The target is a CdiI immunity protein domain-containing protein from Gemmataceae: MRAKEKYPHLWQFLAGYFHQDFLDDYESPDAAIAAFISEHTPDEIRTVCKELDEVIPLMEQMEDPHKFFSVDLGCEYYTRADGLTEVEWLRHVRKQLGCDQL

Our starting design is a 91-residue minibinder: GIPEEVVERLLEEARRSPAEGLEVLARVLRRFDDFSQRQAYRVVKVVMEEVPKDREKARDFVRLIRENLPPMMARAYVRRFERRYGLRVAA

Predicted starting complex, target first:
Amino acid sequence: MRAKEKYPHLWQFLAGYFHQDFLDDYESPDAAIAAFISEHTPDEIRTVCKELDEVIPLMEQMEDPHKFFSVDLGCEYYTRADGLTEVEWLRHVRKQLGCDQL
Amino acid sequence: GIPEEVVERLLEEARRSPAEGLEVLARVLRRFDDFSQRQAYRVVKVVMEEVPKDREKARDFVRLIRENLPPMMARAYVRRFERRYGLRVAA
Repeated sequence: MRAKEKYPHLWQFLAGYFHQDFLDDYESPDAAIAAFISEHTPDEIRTVCKELDEVIPLMEQMEDPHKFFSVDLGCEYYTRADGLTEVEWLRHVRKQLGCDQL
Repeated sequence: GIPEEVVERLLEEARRSPAEGLEVLARVLRRFDDFSQRQAYRVVKVVMEEVPKDREKARDFVRLIRENLPPMMARAYVRRFERRYGLRVAA
């Protein structure tokens, strides 16, 4: 089963808000996260949170999570340029979405 | 993914007019899973730039996106379109 079929809400969030030119639309990665929050219901955000809780441990076990992150989940944000691994950034996303409060 | 030269031909066709842009978009959305995310984005972007030249075609663009993409992805594209081009989609 493809990642976008198994994690469809996380895939939509990442591929939709973190496309090739996302910094033309948003001042920063945090601004793109904030836009997603402002444009979605708590229930929709909760679906992304549930999928993050599955994907983060999966990616922690991968030798090279970059390909899974960029190709399978469709995220064009290159987190390593800002000193973060993909998993570190996804933990930050989880916090910004307020996943523990949902 | 689709061969890159096919993507380039689709992009050239989409730039010719708003009507041709919508026709390209409809074809791409019918085969959306065959495109890489980068390829699909490039096509949507070109069509998004062309259709504002014709208000009816701009409305048709939003309808096609909403009808053929998953809801959160569609919302991302529609909100970007409305912000960037100053358009509001009538209910």

The site is mostly helical. The target presents Trp11, Gln12, Ala15 and Gly16 along one helix, a pocket lined by His9, Phe36, His40 and Val48, and acidic residues including Asp21, Asp25, Glu39, Glu44 and Glu76. The binder meets it mainly with helices 3 and 5.

Every structure and binding outcome here is computed, and none has been measured. Each candidate makes substitutions in the baseline, the best design so far, and is compared with it.

## Candidate 1: positions 32, 38 and 83

We begin with phenylalanine 32 to isoleucine, arginine 38 to tyrosine and arginine 83 to glutamate. Phe32 rests on the target's Trp11, while the arginines form salt bridges with its Glu76 and Glu39, respectively.

The target is predicted to find this a far looser partner. No reliable pose emerges. Removing positive charges and adding a negative one probably suits this acidic surface poorly, but we cannot apportion the blame.

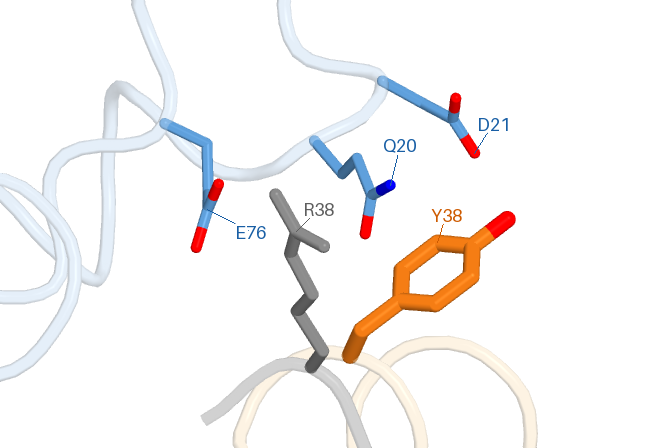
Arginine 38 to tyrosine near the target's Gln20, Asp21 and Glu76, with the old side chain gray, the new one orange and target residues blue. The close-ups each come from a single predicted structure, whose polar contacts are dashed; the description keeps to bonds found in a majority of the models.

## Candidate 2: position 73

Next is methionine 73 to leucine. At the start of helix 5, Met73 lies against the target's Trp11 and Gln12, and its backbone hydrogen-bonds to Gln12.

The substitution boosts predicted binding and becomes the baseline. Leucine keeps those contacts and adds the target's Ala15, although a few contacts elsewhere lapse. A branched, less flexible hydrocarbon may settle more readily on this nonpolar patch.

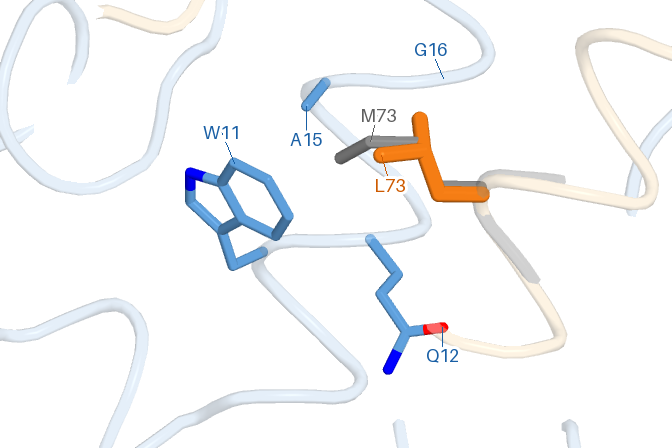
Methionine 73 to leucine beside the target's Trp11, Gln12, Ala15 and Gly16.

## Candidate 3: position 47

Valine 47 to threonine changes a helix 3 residue with no lasting target contact.

Computed binding is essentially unaltered, so valine stays. Threonine is similar in shape and makes no steady contact either.

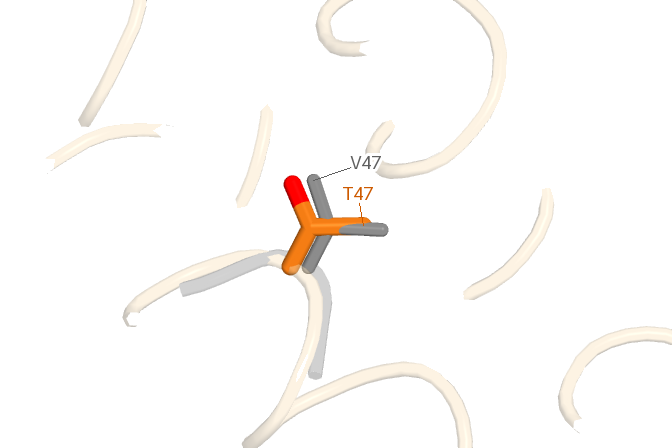
Valine 47 to threonine, with no target residue near enough to draw.

## Candidate 4: position 73

Now take leucine 73 to glutamine. Leu73 covers the target's Trp11, Gln12 and Ala15.

The binder is expected to bind much less tightly. Glutamine keeps only the Trp11 contact, the backbone hydrogen bond disappears, and the binder's Phe32 leaves Trp11. A polar amide seems a poor cover for this patch.

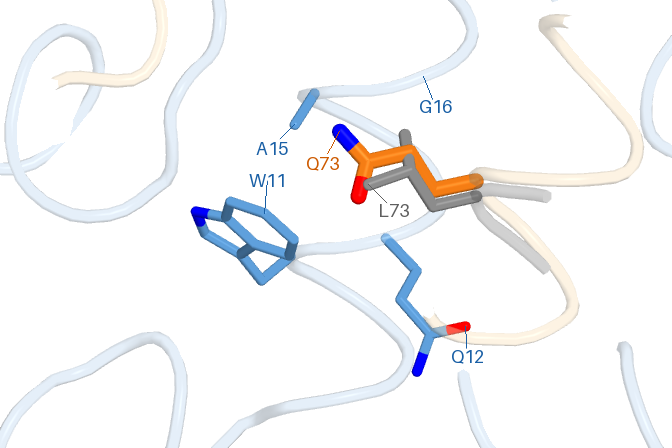
Leucine 73 to glutamine by the target's Trp11, Gln12, Ala15 and Gly16.

## Candidate 5: position 37

Glutamine 37 to asparagine shortens a helix 3 side chain that touches the target's Trp11 and Ala15.

In the model, this binds about as well as the baseline, which stands. Asparagine hydrogen-bonds to the target's Trp11 and Val71 backbone and touches its Gly74, apparently an even trade.

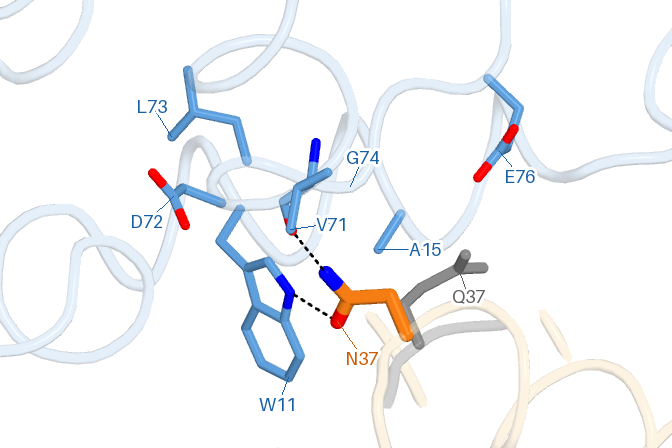
Glutamine 37 to asparagine among target residues including Trp11, Ala15, Val71 and Gly74.

## Candidate 6: position 79

Arginine 79 to lysine alters a helix 5 residue that leans on the target's Glu39.

Predicted affinity barely moves, and we keep arginine. Lysine makes the same contact with the same charge, which may be all that is needed.

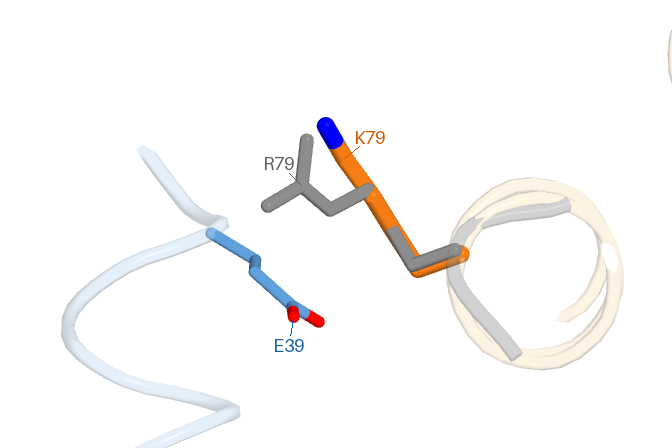
Arginine 79 to lysine next to the target's Glu39.

## Candidate 7: position 76

Alanine 76 to isoleucine enlarges a helix 5 residue facing the target's Gly16 and Tyr17.

The target should find this an equivalent partner, by prediction, so alanine remains. Isoleucine touches the same residues. Its neighbors on the binder gain hydrogen bonds but lose packing, and these shifts may cancel.

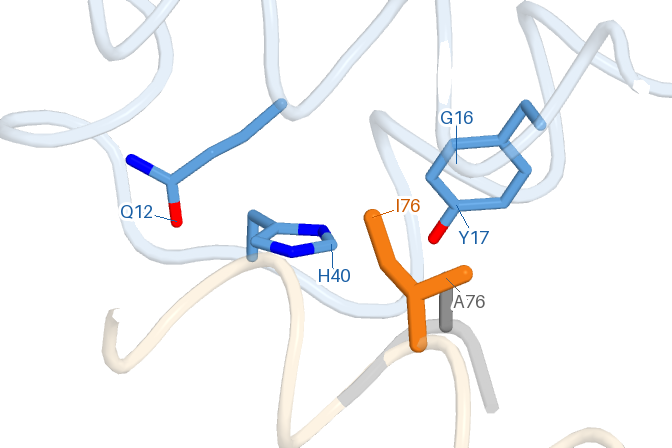
Alanine 76 to isoleucine near the target's Gln12, Gly16, Tyr17 and His40.

## Candidate 8: position 75

Consider arginine 75 to leucine. This helix 5 arginine lies along the target's Glu39 and His40, hydrogen-bonds to the Glu39 backbone and forms a salt bridge with Glu44.

The swap has little effect on modelled binding and is not adopted. Leucine keeps the packing without either polar link, while the binder's Gln37 gains a hydrogen bond to the target's Gln20. The salt bridge appears dispensable.

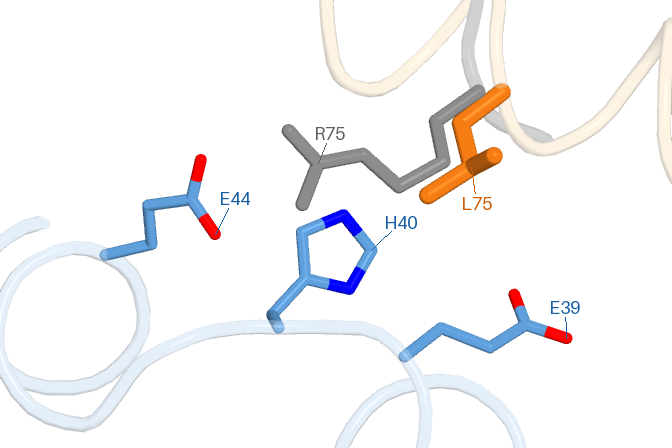
Arginine 75 to leucine beside the target's Glu39, His40 and Glu44.

## Candidate 9: positions 21, 72 and 73

Here we combine glycine 21 to alanine, methionine 72 to phenylalanine and leucine 73 to methionine. Gly21 has no steady target contact, Met72 occupies the target's pocket between His9 and His40, and Leu73 sits on its Trp11 patch.

Computed binding is weaker. Yet Ala21 stays clear of the target, Phe72 keeps the pocket contacts, and Met73 even adds the target's Gly16, so the contacts do not explain the drop. Undoing the earlier leucine gain may contribute, which leaves phenylalanine's own effect unknown.

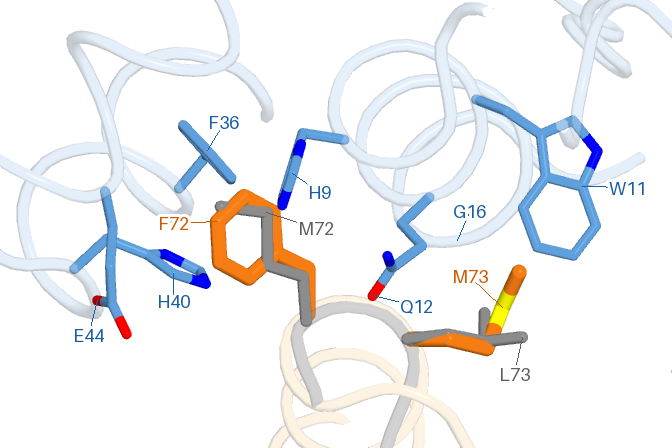
Methionine 72 to phenylalanine and leucine 73 to methionine, with target residues including His9, Trp11, Gln12, Phe36 and His40.

## Candidate 10: position 73

Leucine 73 to aspartate puts a charge where the binder meets the target's Trp11, Gln12 and Ala15.

Binding is expected to be far weaker, and no dependable pose is found. Burying a carboxylate against nonpolar groups means stripping away its water, which is probably too costly.

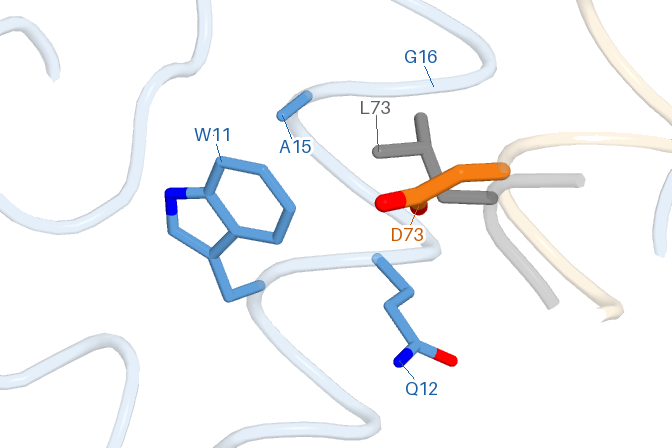
Leucine 73 to aspartate by the target's Trp11, Gln12, Ala15 and Gly16.

## Candidate 11: positions 42, 75 and 83

This candidate joins arginine 42 to aspartate, arginine 75 to leucine and arginine 83 to lysine. On the target, Arg42 grazes Gln20, Arg75 pairs with Glu44, and Arg83 bonds to Tyr26 and Glu39.

It is predicted to bind much like the baseline, which we retain. Asp42 hydrogen-bonds to the target's Gln20, Leu75 rests on its Glu39 and His40, and Lys83 only brushes its Asp25. The lost salt bridges may be worth little, or the new bond may compensate.

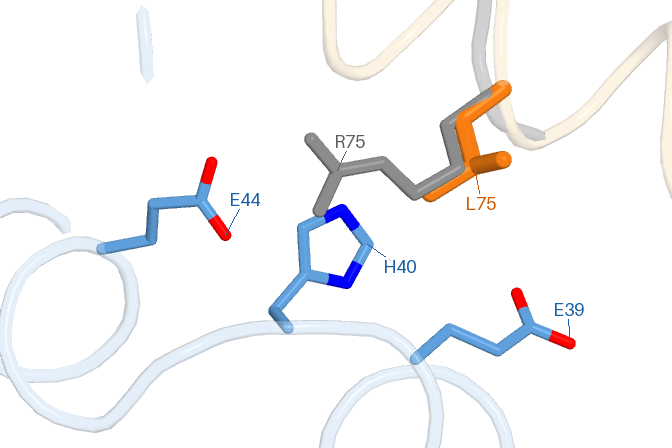
Arginine 75 to leucine, with the target's Glu39, His40 and Glu44.

## Candidate 12: position 72

We turn to methionine 72 to glutamine. Met72 touches the target's His9, Gln12, Phe36, His40, Glu44 and Val48, and its backbone hydrogen-bonds to Gln12.

Predicted affinity falls sharply. Glutamine keeps the backbone bond but touches only Gln12 and His40. Although similar in length to methionine, it is probably too polar to settle against Phe36 and Val48.

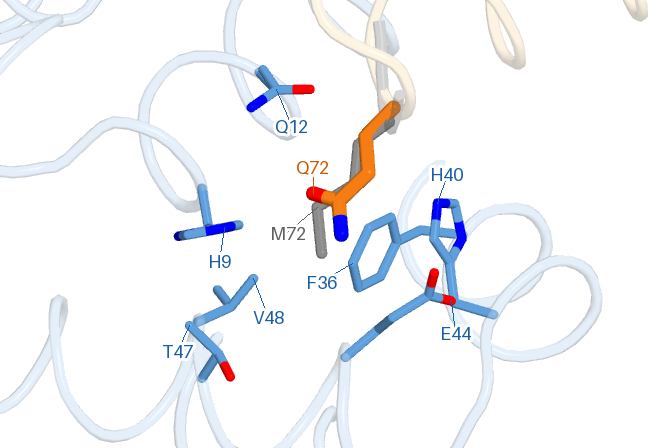
Methionine 72 to glutamine at the target pocket that includes His9, Phe36, His40 and Val48.

## Candidate 13: position 72

Methionine 72 to histidine offers that same target pocket a ring in place of a flexible chain.

The model makes this a much looser partner, with no trustworthy pose. As with glutamine, polarity is the likely problem, and the ring's rigidity may add to it.

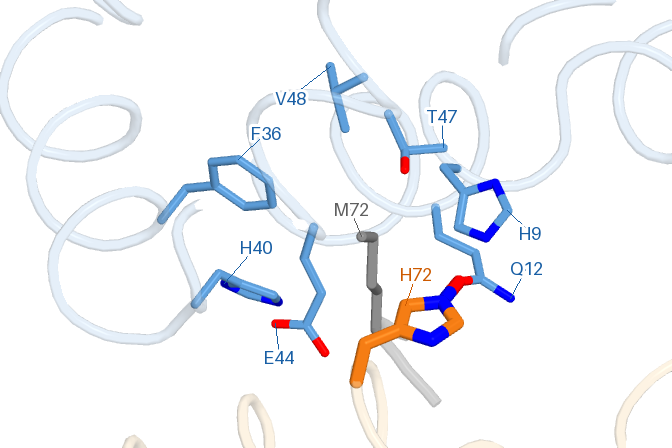
Methionine 72 to histidine near the target's His9, Gln12, Phe36, His40 and Val48.

## Candidate 14: position 75

Arginine 75 to histidine replaces the residue spanning the target's Glu39, His40 and Glu44.

This impairs predicted binding. Histidine keeps the packing and the hydrogen bond to the Glu39 backbone, but loses the salt bridge. Leucine lost that too without penalty, so the contacts alone do not account for the result.

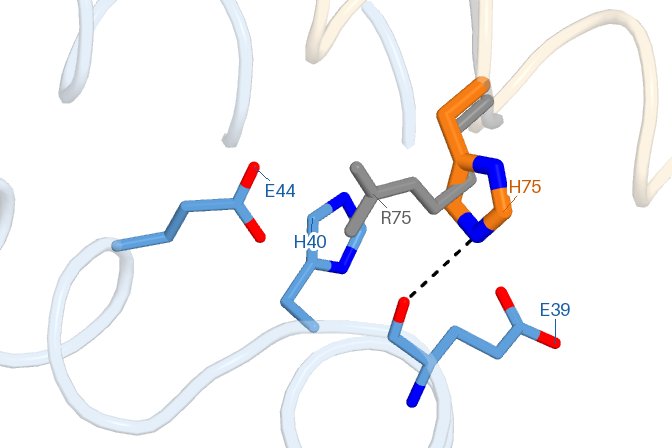
Arginine 75 to histidine beside the target's Glu39, His40 and Glu44.

## Candidate 15: positions 38, 73 and 79

Now come arginine 38 to asparagine, leucine 73 to tyrosine and arginine 79 to glutamate. On the target, Arg38 engages Gln20 and Glu76, Leu73 covers the Trp11 patch, and Arg79 touches Glu39.

Computed binding is much weaker. Asn38 keeps only a backbone hydrogen bond to the target's Gln20, Tyr73 still covers the patch, and Glu79 sits close to the like-charged Glu39 of the target. The lost salt bridge and new repulsion are plausible causes, but no substitution is isolated.

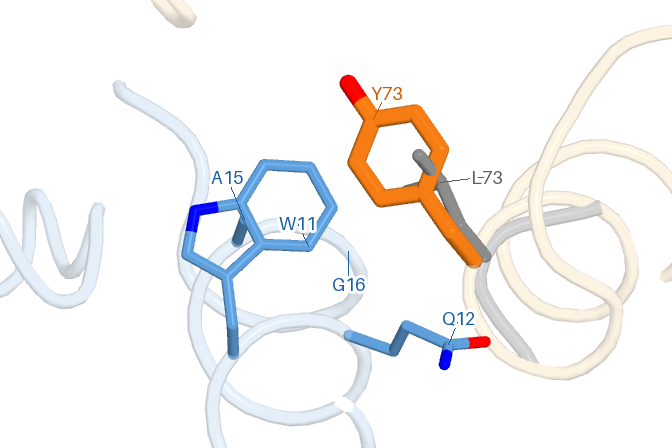
Leucine 73 to tyrosine against the target's Trp11, Gln12, Ala15 and Gly16.

## Candidate 16: positions 36, 60 and 80

Take serine 36 to glutamate, aspartate 60 to glutamate and arginine 80 to glutamine. The first two residues make no steady target contact, while Arg80, on helix 5, forms a salt bridge with the target's Asp25.

The binder is expected to bind more tightly, and all three substitutions enter the baseline. Neither glutamate engages the target. Gln80 hydrogen-bonds to the target's His19, Tyr26 and Gly16 backbone and packs against its Asp25 and Tyr26, though the binder's Tyr41 loses a hydrogen bond to the target's Asp21. An amide can both donate and accept hydrogen bonds, which may suit this spot, but the credit belongs to the set.

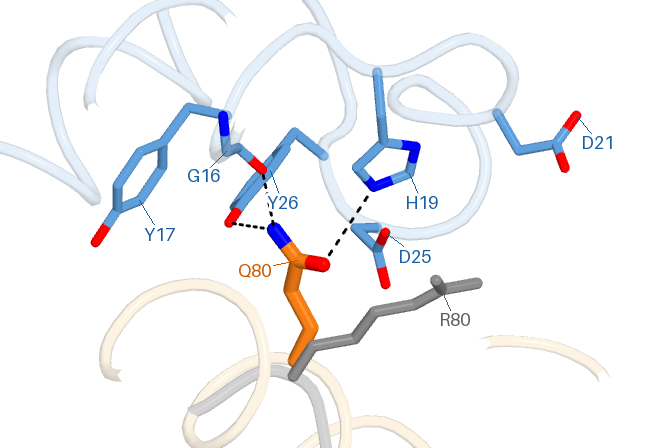
Arginine 80 to glutamine among target residues including Gly16, His19, Asp25 and Tyr26.

## The resulting design

Candidate 16 is the best overall, carrying Glu36, Glu60, Leu73 and Gln80. It has a confidently modelled interface and is predicted to bind far better than the starting design.

Its sequence is: GIPEEVVERLLEEARRSPAEGLEVLARVLRRFDDFEQRQAYRVVKVVMEEVPKDREKAREFVRLIRENLPPMLARAYVRQFERRYGLRVAA

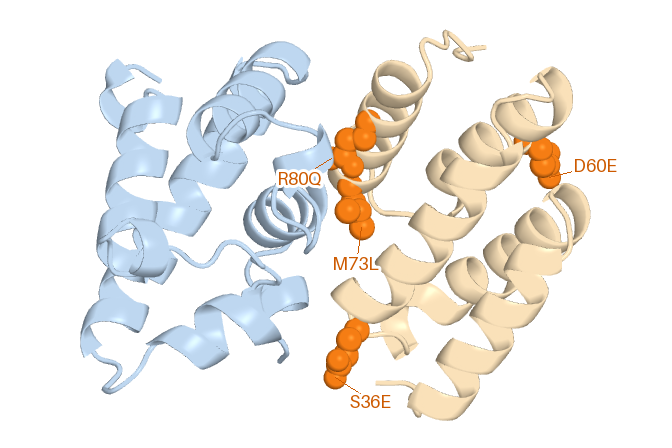
The final complex, with the target pale blue, the binder pale orange and side chains that differ from the start as orange spheres.

So what does this target want? The predictions favor adjacent nonpolar anchors on the binder: methionine at 72 in the pocket, and leucine at 73 over the target's Trp11 and Ala15, both with backbone hydrogen bonds to its Gln12. They argue strongly against glutamine or histidine at 72, and glutamine or aspartate at 73.

Around those anchors, they favor glutamine at binder position 80, tested only alongside Glu36 and Glu60. They also lean toward keeping Arg38 opposite the target's Glu76 and avoiding acids at binder positions 79 and 83, near its Glu39, though that evidence comes from combined substitutions. Binder positions 37, 47 and 76 tolerate the alternatives tried, 79 accepts lysine, and 75 takes arginine or leucine more readily than histidine.